# Antibody Fv variants against acetone carboxylase

Target, acetone carboxylase: MSFDDEPVQCSRKGCRAPAEWVLVWNNPKIHTPDRRKTWMACGEHRDYLSEFLDIRGFLREVVPFSEFEG

Starting Fv, numbered sequentially along each chain: VH: EVQLVESGGGLVQPGGSLRLSCAASGFTVSDFFMNWVRQAPGKGLEWVGEIYQKGDDITTHYAESVKGRFTISRDDSKNSLYLQMNSLKTEDTAVYYCARLNALSGFGGNPYYYMDPWGQGTTVTVSS VL: DIVMTQTPLSLSVTPGQPASISCKSSQSVLSNLKKNYLNWVLQKPGQSPQRLIYEASNRDSGVPDRFSGSGSGTDFTLKISRVEAEDVGVYYCMQYYETVTFGQGTKLEIK

Structure prediction before any mutation:
Amino acid sequence: MSFDDEPVQCSRKGCRAPAEWVLVWNNPKIHTPDRRKTWMACGEHRDYLSEFLDIRGFLREVVPFSEFEG
Amino acid sequence: EVQLVESGGGLVQPGGSLRLSCAASGFTVSDFFMNWVRQAPGKGLEWVGEIYQKGDDITTHYAESVKGRFTISRDDSKNSLYLQMNSLKTEDTAVYYCARLNALSGFGGNPYYYMDPWGQGTTVTVSS
Amino acid sequence: DIVMTQTPLSLSVTPGQPASISCKSSQSVLSNLKKNYLNWVLQKPGQSPQRLIYEASNRDSGVPDRFSGSGSGTDFTLKISRVEAEDVGVYYCMQYYETVTFGQGTKLEIK
């Protein structure tokens, strides 16, 4: 068994909850508009992590983890 | 409990330099938008600059009035911020605060941001 | 930089009377998530600034309901329905969408 079998976890520091959402973002001052970085969020931390990325215009989209094409 | 403590203020002549420190406890500075804000005697609050990190991207921004003269840095091993002030002018005379732009995670889902905590401030006087 | 312009810069108010403070931004502070990243803070004499209103219209915990915020995009208003002696201090609007900038402050005094 490899570590590739581990569930994808929430990106909030200290959180081990499974990802339910994908937060797609980039830094508009250094990335082209098509650069797609991702953070993962559980249901509890989705809004917090989204808003943290939204300030300064980093957030591109928030999509359910099951629907992410990335 | 969360706390910010500034130090390093003093009297300096125009053209001089000074380095301010901000020691944080109760939270990790690299997780937040950290700010320097100043208040000249009898004047309003003036934002000086910020440092924050999203993923690997560490970013600083400065008010136009200090750009090119002031530099914000942080030392994560000491959980501290610094403000290096060069080419000081009399109009830089102020109480200097460090402050965290923080989010409260509320029940019902919507976080909200506010600037808290603030330090007690350190005074910089630039005069000949 | 986004410039925040407050009017008036000072108010002298009889206790029990209303007060209204305007804050206008040079650029919109309405984000992609449709949030207005604008707060109102109060600096009481001899104290560090304290929070009042977040995201334009939401009272912070413990703020009396005589305070209300409104507006969106570039135009924002803080209202105090009945000013009390404890309300004295300097009120700032503060945007935090793009960098951070404060209004000039509005000093509230009791007549």

Every structure and binding outcome here comes from computation, not from experiment.

## Design 1

VL Y37A and VL Y96P replace two tyrosines resting against target I55. VL Y37 also hydrogen-bonds to target D54, and the VL Y96 backbone to target R56. Predicted binding is reduced relative to the starting Fv, which remains the reference (the best design so far). The variant cannot be placed reliably, but lost aromatic cover over I55 is a plausible cause.

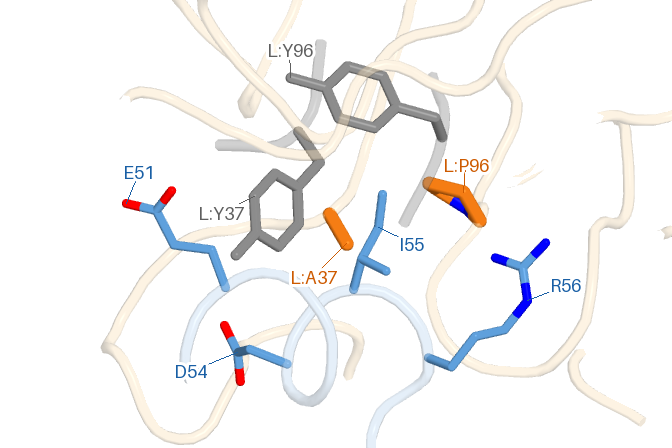
VL Y37A and VL Y96P near target E51, D54, I55 and R56, with old side chains gray, new ones orange and target residues blue. In every panel, a dashed line is a polar contact in that particular model; the description keeps to bonds found in a majority of the models.

## Design 2

VH P111H replaces a proline touching target D47 and E51, and VL S31R a serine hydrogen-bonded to target D54. The pair ranks worse. Its contacts are uncertain, though either larger residue could crowd the target helix.

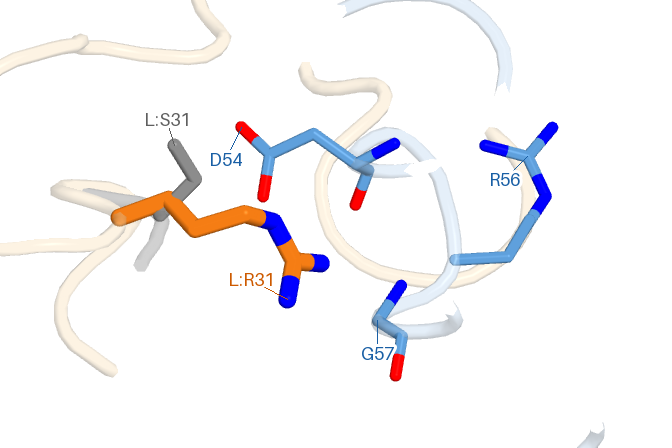
VL S31R overlaid on the reference pose, near target D54, R56 and G57.

## Design 3

VH D57S removes a carboxylate that forms a salt bridge with target K37. This mutation is expected to hurt. No dependable structure emerges, but serine cannot supply the charge, which probably explains the loss.

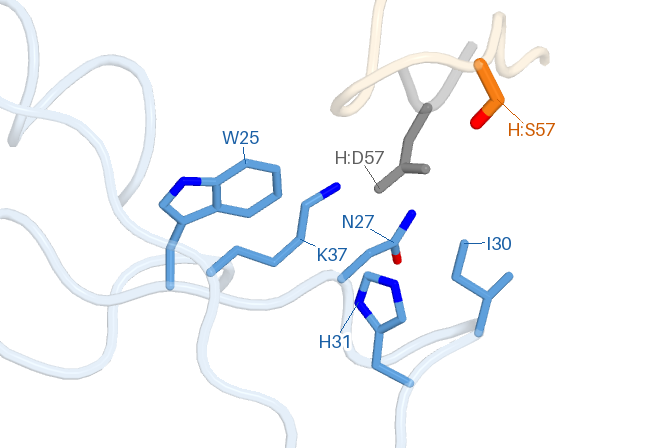
VH D57S overlaid on the reference pose, near target W25, N27 and K37.

## Design 4

VH S105T changes a serine with no steady target contact, while VL K35G removes a lysine that lies against target E51 in a salt bridge. Predicted affinity is lower. The new geometry is unresolved; the missing charge is the likelier cause, although neither mutation is tested alone.

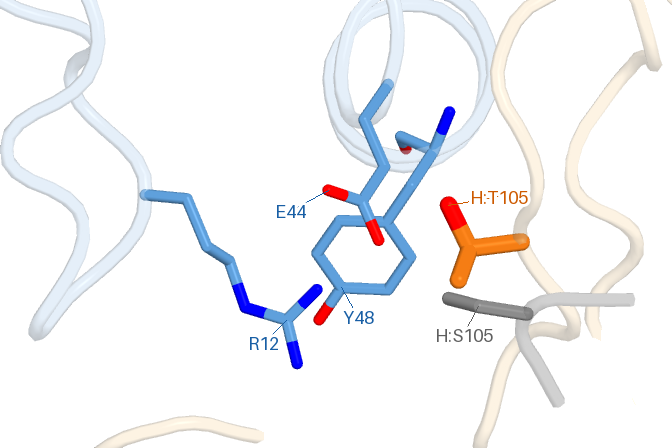
VH S105T overlaid on the reference pose, near target R12, E44 and Y48.

## Design 5

VH N110R and VL E98D alter peripheral residues: the asparagine grazes target D47, and the glutamate target K29 and R56. The predicted effect is negative. With no trustworthy model of the variant, these faint contacts do not explain why.

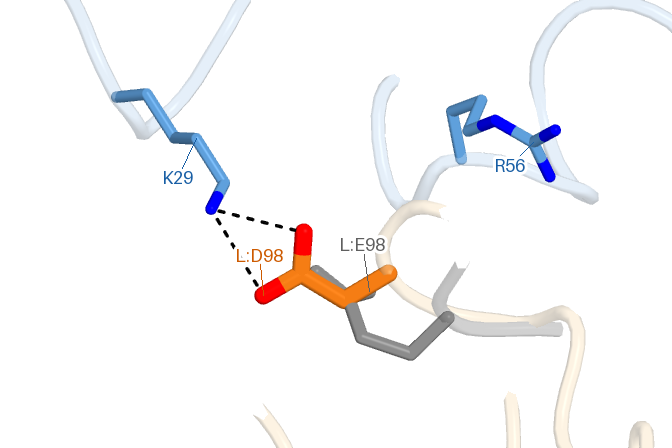
VL E98D near target K29 and R56.

## Design 6

VH D57Y replaces the salt-bridge partner of target K37, and VL S31H a hydrogen-bond partner of target D54. This design ranks worse, and its placement is uncertain. Losing the aspartate may be enough, as in design 3, so the histidine's share is unknown.

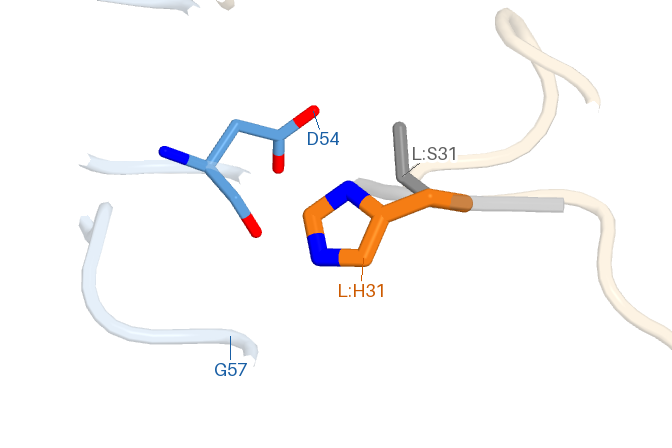
VL S31H overlaid on the reference pose, near target D54 and G57.

## Design 7

VL L33R puts a charge where leucine nestles against target S50, D54 and L59. VL Y96G strips the ring from a residue that touches target I55 and bonds through its backbone to target R56. Predicted binding is reduced. The new contacts cannot be assigned, but both mutations plausibly sacrifice nonpolar packing.

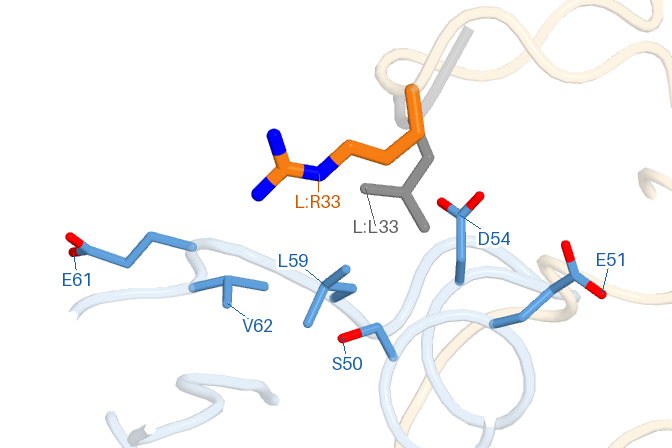
VL L33R overlaid on the reference pose, near target S50, E51, D54 and L59.

## Design 8

VH D31G removes a salt bridge to target K13, and VL T99S trims a residue whose backbone hydrogen-bonds to target R56. Together they are expected to hurt. The model gives no settled arrangement; since serine could keep a backbone bond, suspicion falls on the lost aspartate.

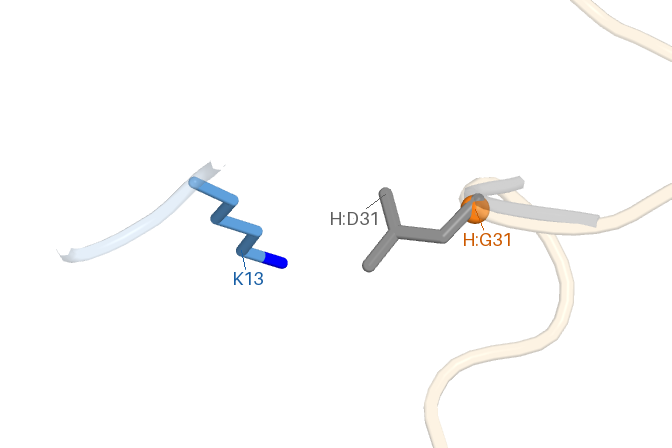
VH D31G overlaid on the reference pose, near target K13.

## Design 9

VH S105R and VL E98K add positive charge where the serine has no steady partner and the glutamate only brushes target K29 and R56. Predicted affinity is far higher, and this design becomes the reference.

VH R105 just reaches target E44. VL K98 lies against target G57 and makes a backbone-to-backbone hydrogen bond with target I55. Meanwhile, VL Y97 loses its hydrogen bonds to target R56, and VH K54 its bond to the target F52 backbone. Better charge matching with the acidic target helix may contribute, as may the rearranged backbone bonds, but neither mutation can be credited alone.

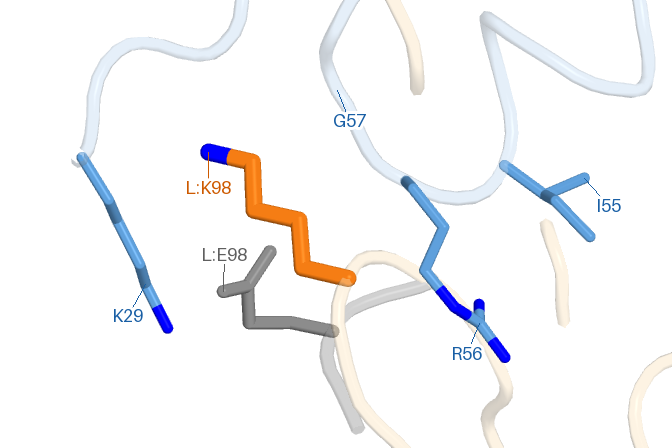
VL E98K near target K29, I55, R56 and G57.

## Design 10

VL S31G removes the hydroxyl from a residue hydrogen-bonded to target D54. Predicted binding is improved, and the glycine is carried forward. It only skims D54, and VL K35 loses its close packing with target E51. These contacts do not explain the gain; glycine may let the loop settle with less strain.

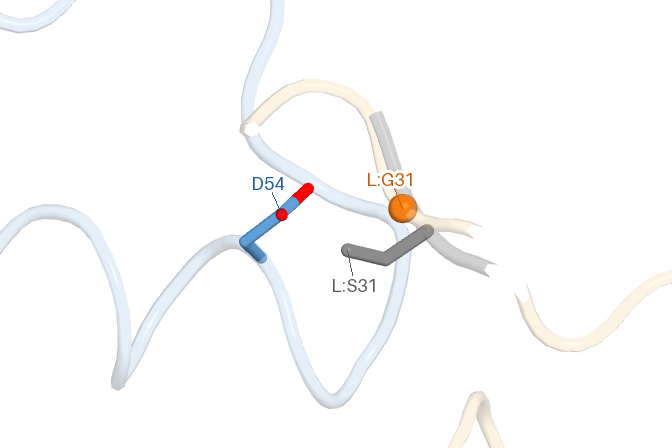
VL S31G beside target D54.

## Design 11

VH A103V enlarges a residue touching target Y48. VL Y37N shortens one that lies across target E51, D54 and I55 and hydrogen-bonds to D54. The design ranks far worse than the reference, with no reliable binding geometry. Asparagine probably lacks the tyrosine's reach, and valine may add crowding.

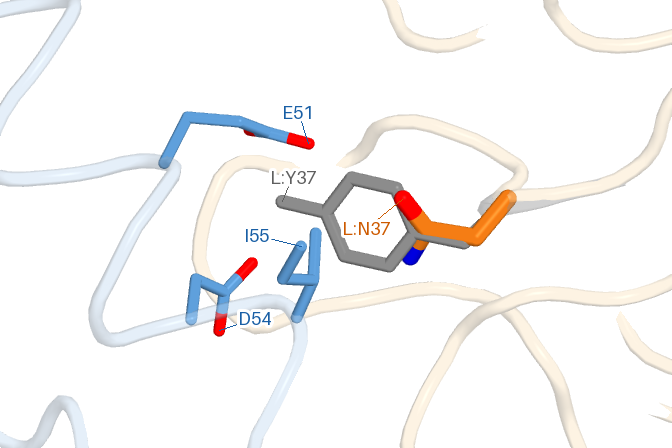
VL Y37N near target E51, D54 and I55.

## Design 12

VH K54L replaces a lysine lying among target W25, W39, F52 and F58. VL Y97F takes the hydroxyl off a ring touching target I55 and G57. The predicted effect is positive, and both mutations enter the reference.

VH L54 keeps the same aromatic neighbors, while VL F97 retains only G57. VH D31 gains a salt bridge to target R12 and a backbone hydrogen bond to target Y48, and VH Y52 shifts from target R56 to F52. VH A103 and VH P111 release target Y48 and D47, respectively. Leucine likely suits the aromatic patch because it buries no charge, although its effect is not isolated.

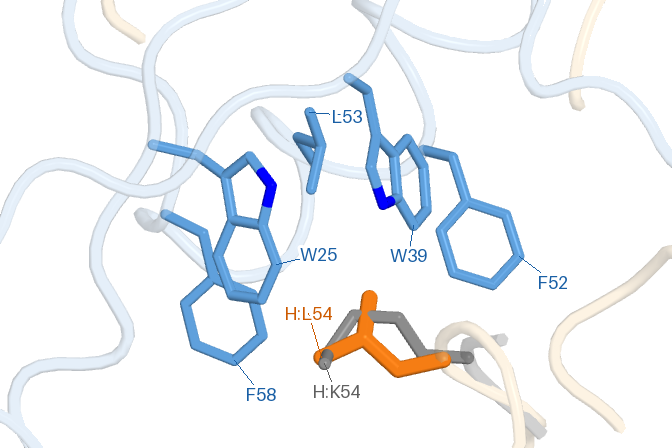
VH K54L among target W25, W39, F52, L53 and F58.

## Design 13

VL G31K puts a long side chain where glycine skims target D54. VL Y37S removes the ring that covers target D54 and I55 and hydrogen-bonds to D54. Predicted affinity is much lower. The complex is poorly defined, but the result fits a preference for little bulk at VL 31 and tyrosine at VL 37.

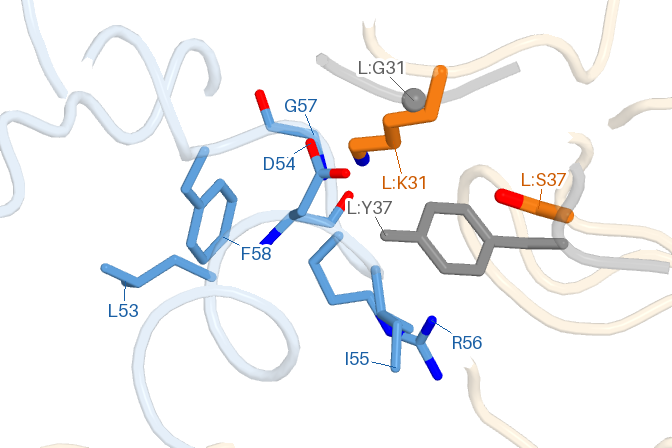
VL G31K and VL Y37S overlaid on the reference pose, near target D54, I55, R56 and G57.

## Design 14

VL Y37R exchanges that same tyrosine over target D54 and I55 for arginine. VL K98G removes a lysine that touches target G57 and bonds backbone-to-backbone with I55. Predicted binding is reduced.

VL R37 forms salt bridges with target E51 and D54 and still touches I55. VL G98 keeps its backbone bond and adds one to target R56, but loses G57. VH D31 trades target R12 and Y48 for K13, VH L54 leaves target F52, and VH Y52 and VH A103 regain their earlier contacts. The new salt bridges apparently do not repay the lost packing.

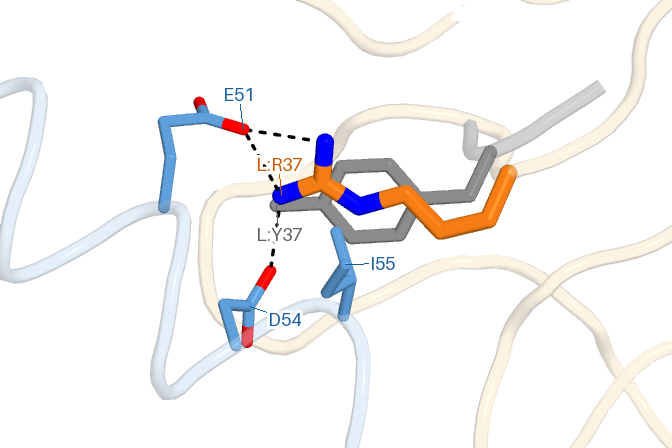
VL Y37R near target E51, D54 and I55.

## Design 15

VH R105K swaps an arginine that, in the current reference, holds target E51 by a salt bridge and a backbone hydrogen bond. Predicted binding is essentially unchanged, so arginine stays. Lysine keeps both interactions and also leans on E51, suggesting that either cation serves here.

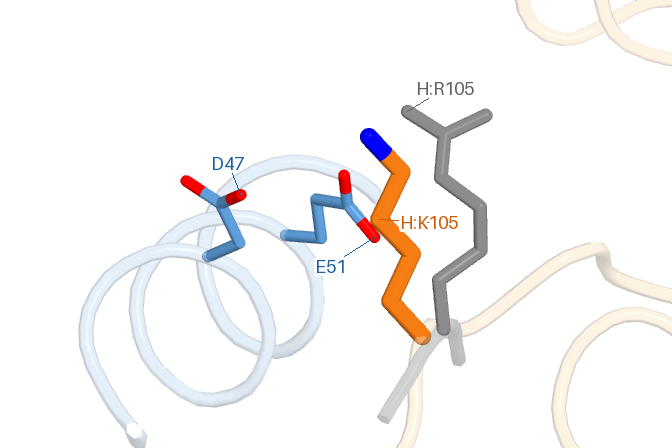
VH R105K near target D47 and E51.

## Design 16

VH N102I changes a residue touching target I55. VL L33R replaces the leucine set against target S50, E51, D54 and L59, whose backbone bonds to D54. The pair ranks worse and is not kept.

Both positions retain those contacts. VL R33 adds salt bridges to target D47 and E51 and a hydrogen bond to target S50, and VH Y52 regains target R56. However, VL K35 loses its salt bridge to E51. The arginine may compete with that lysine while paying to shed water, though a cost from the isoleucine cannot be excluded.

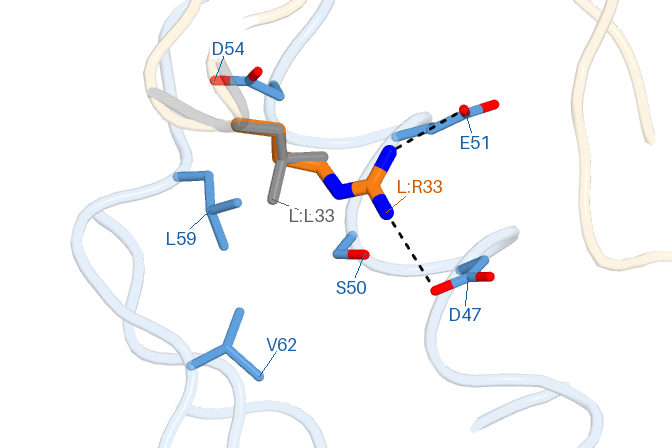
VL L33R near target D47, S50, E51, D54 and L59.

## The best design and what the target favors

Design 12 is the best overall, with a confidently modelled interface and far higher predicted affinity than the start. It carries VH K54L, VH S105R, VL S31G, VL Y97F and VL E98K.

Final sequence: VH: EVQLVESGGGLVQPGGSLRLSCAASGFTVSDFFMNWVRQAPGKGLEWVGEIYQLGDDITTHYAESVKGRFTISRDDSKNSLYLQMNSLKTEDTAVYYCARLNALRGFGGNPYYYMDPWGQGTTVTVSS VL: DIVMTQTPLSLSVTPGQPASISCKSSQSVLGNLKKNYLNWVLQKPGQSPQRLIYEASNRDSGVPDRFSGSGSGTDFTLKISRVEAEDVGVYYCMQYFKTVTFGQGTKLEIK

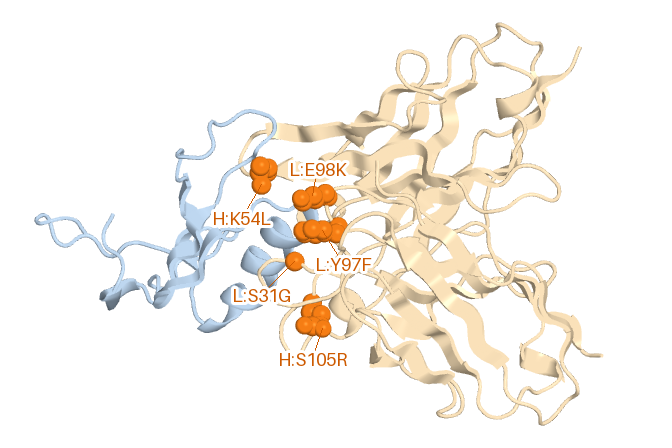
The whole final complex, with the target pale blue, the binder pale orange and side chains that differ from the start as orange spheres.

The predictions favor nonpolar cover over the target's hydrophobic surface. VH L54 meets target W25, W39, F52 and F58, while VH F33, VH L104, VL Y37 and VL Y96 surround target I55. Tyrosine at VL 37 also hydrogen-bonds to target D54, with leucine at VL 33 packed alongside.

Around this core, they favor matched charges: arginine or lysine at VH 105 and lysine at VL 35 for target E51, and acids at VH 31 and VH 50 for target R12 and R56. Aspartate is preferred at VH 57, at least in the starting design. Glycine is favored at VL 31, and VL K98 fits beside target I55 and G57.

They disfavor bulk at VL 31, loss of the VL 37 or VL 96 tyrosine, and arginine at VL 33, though this evidence comes from paired mutations. Extra salt bridges do not guarantee better predicted binding when they replace a well-packed side chain.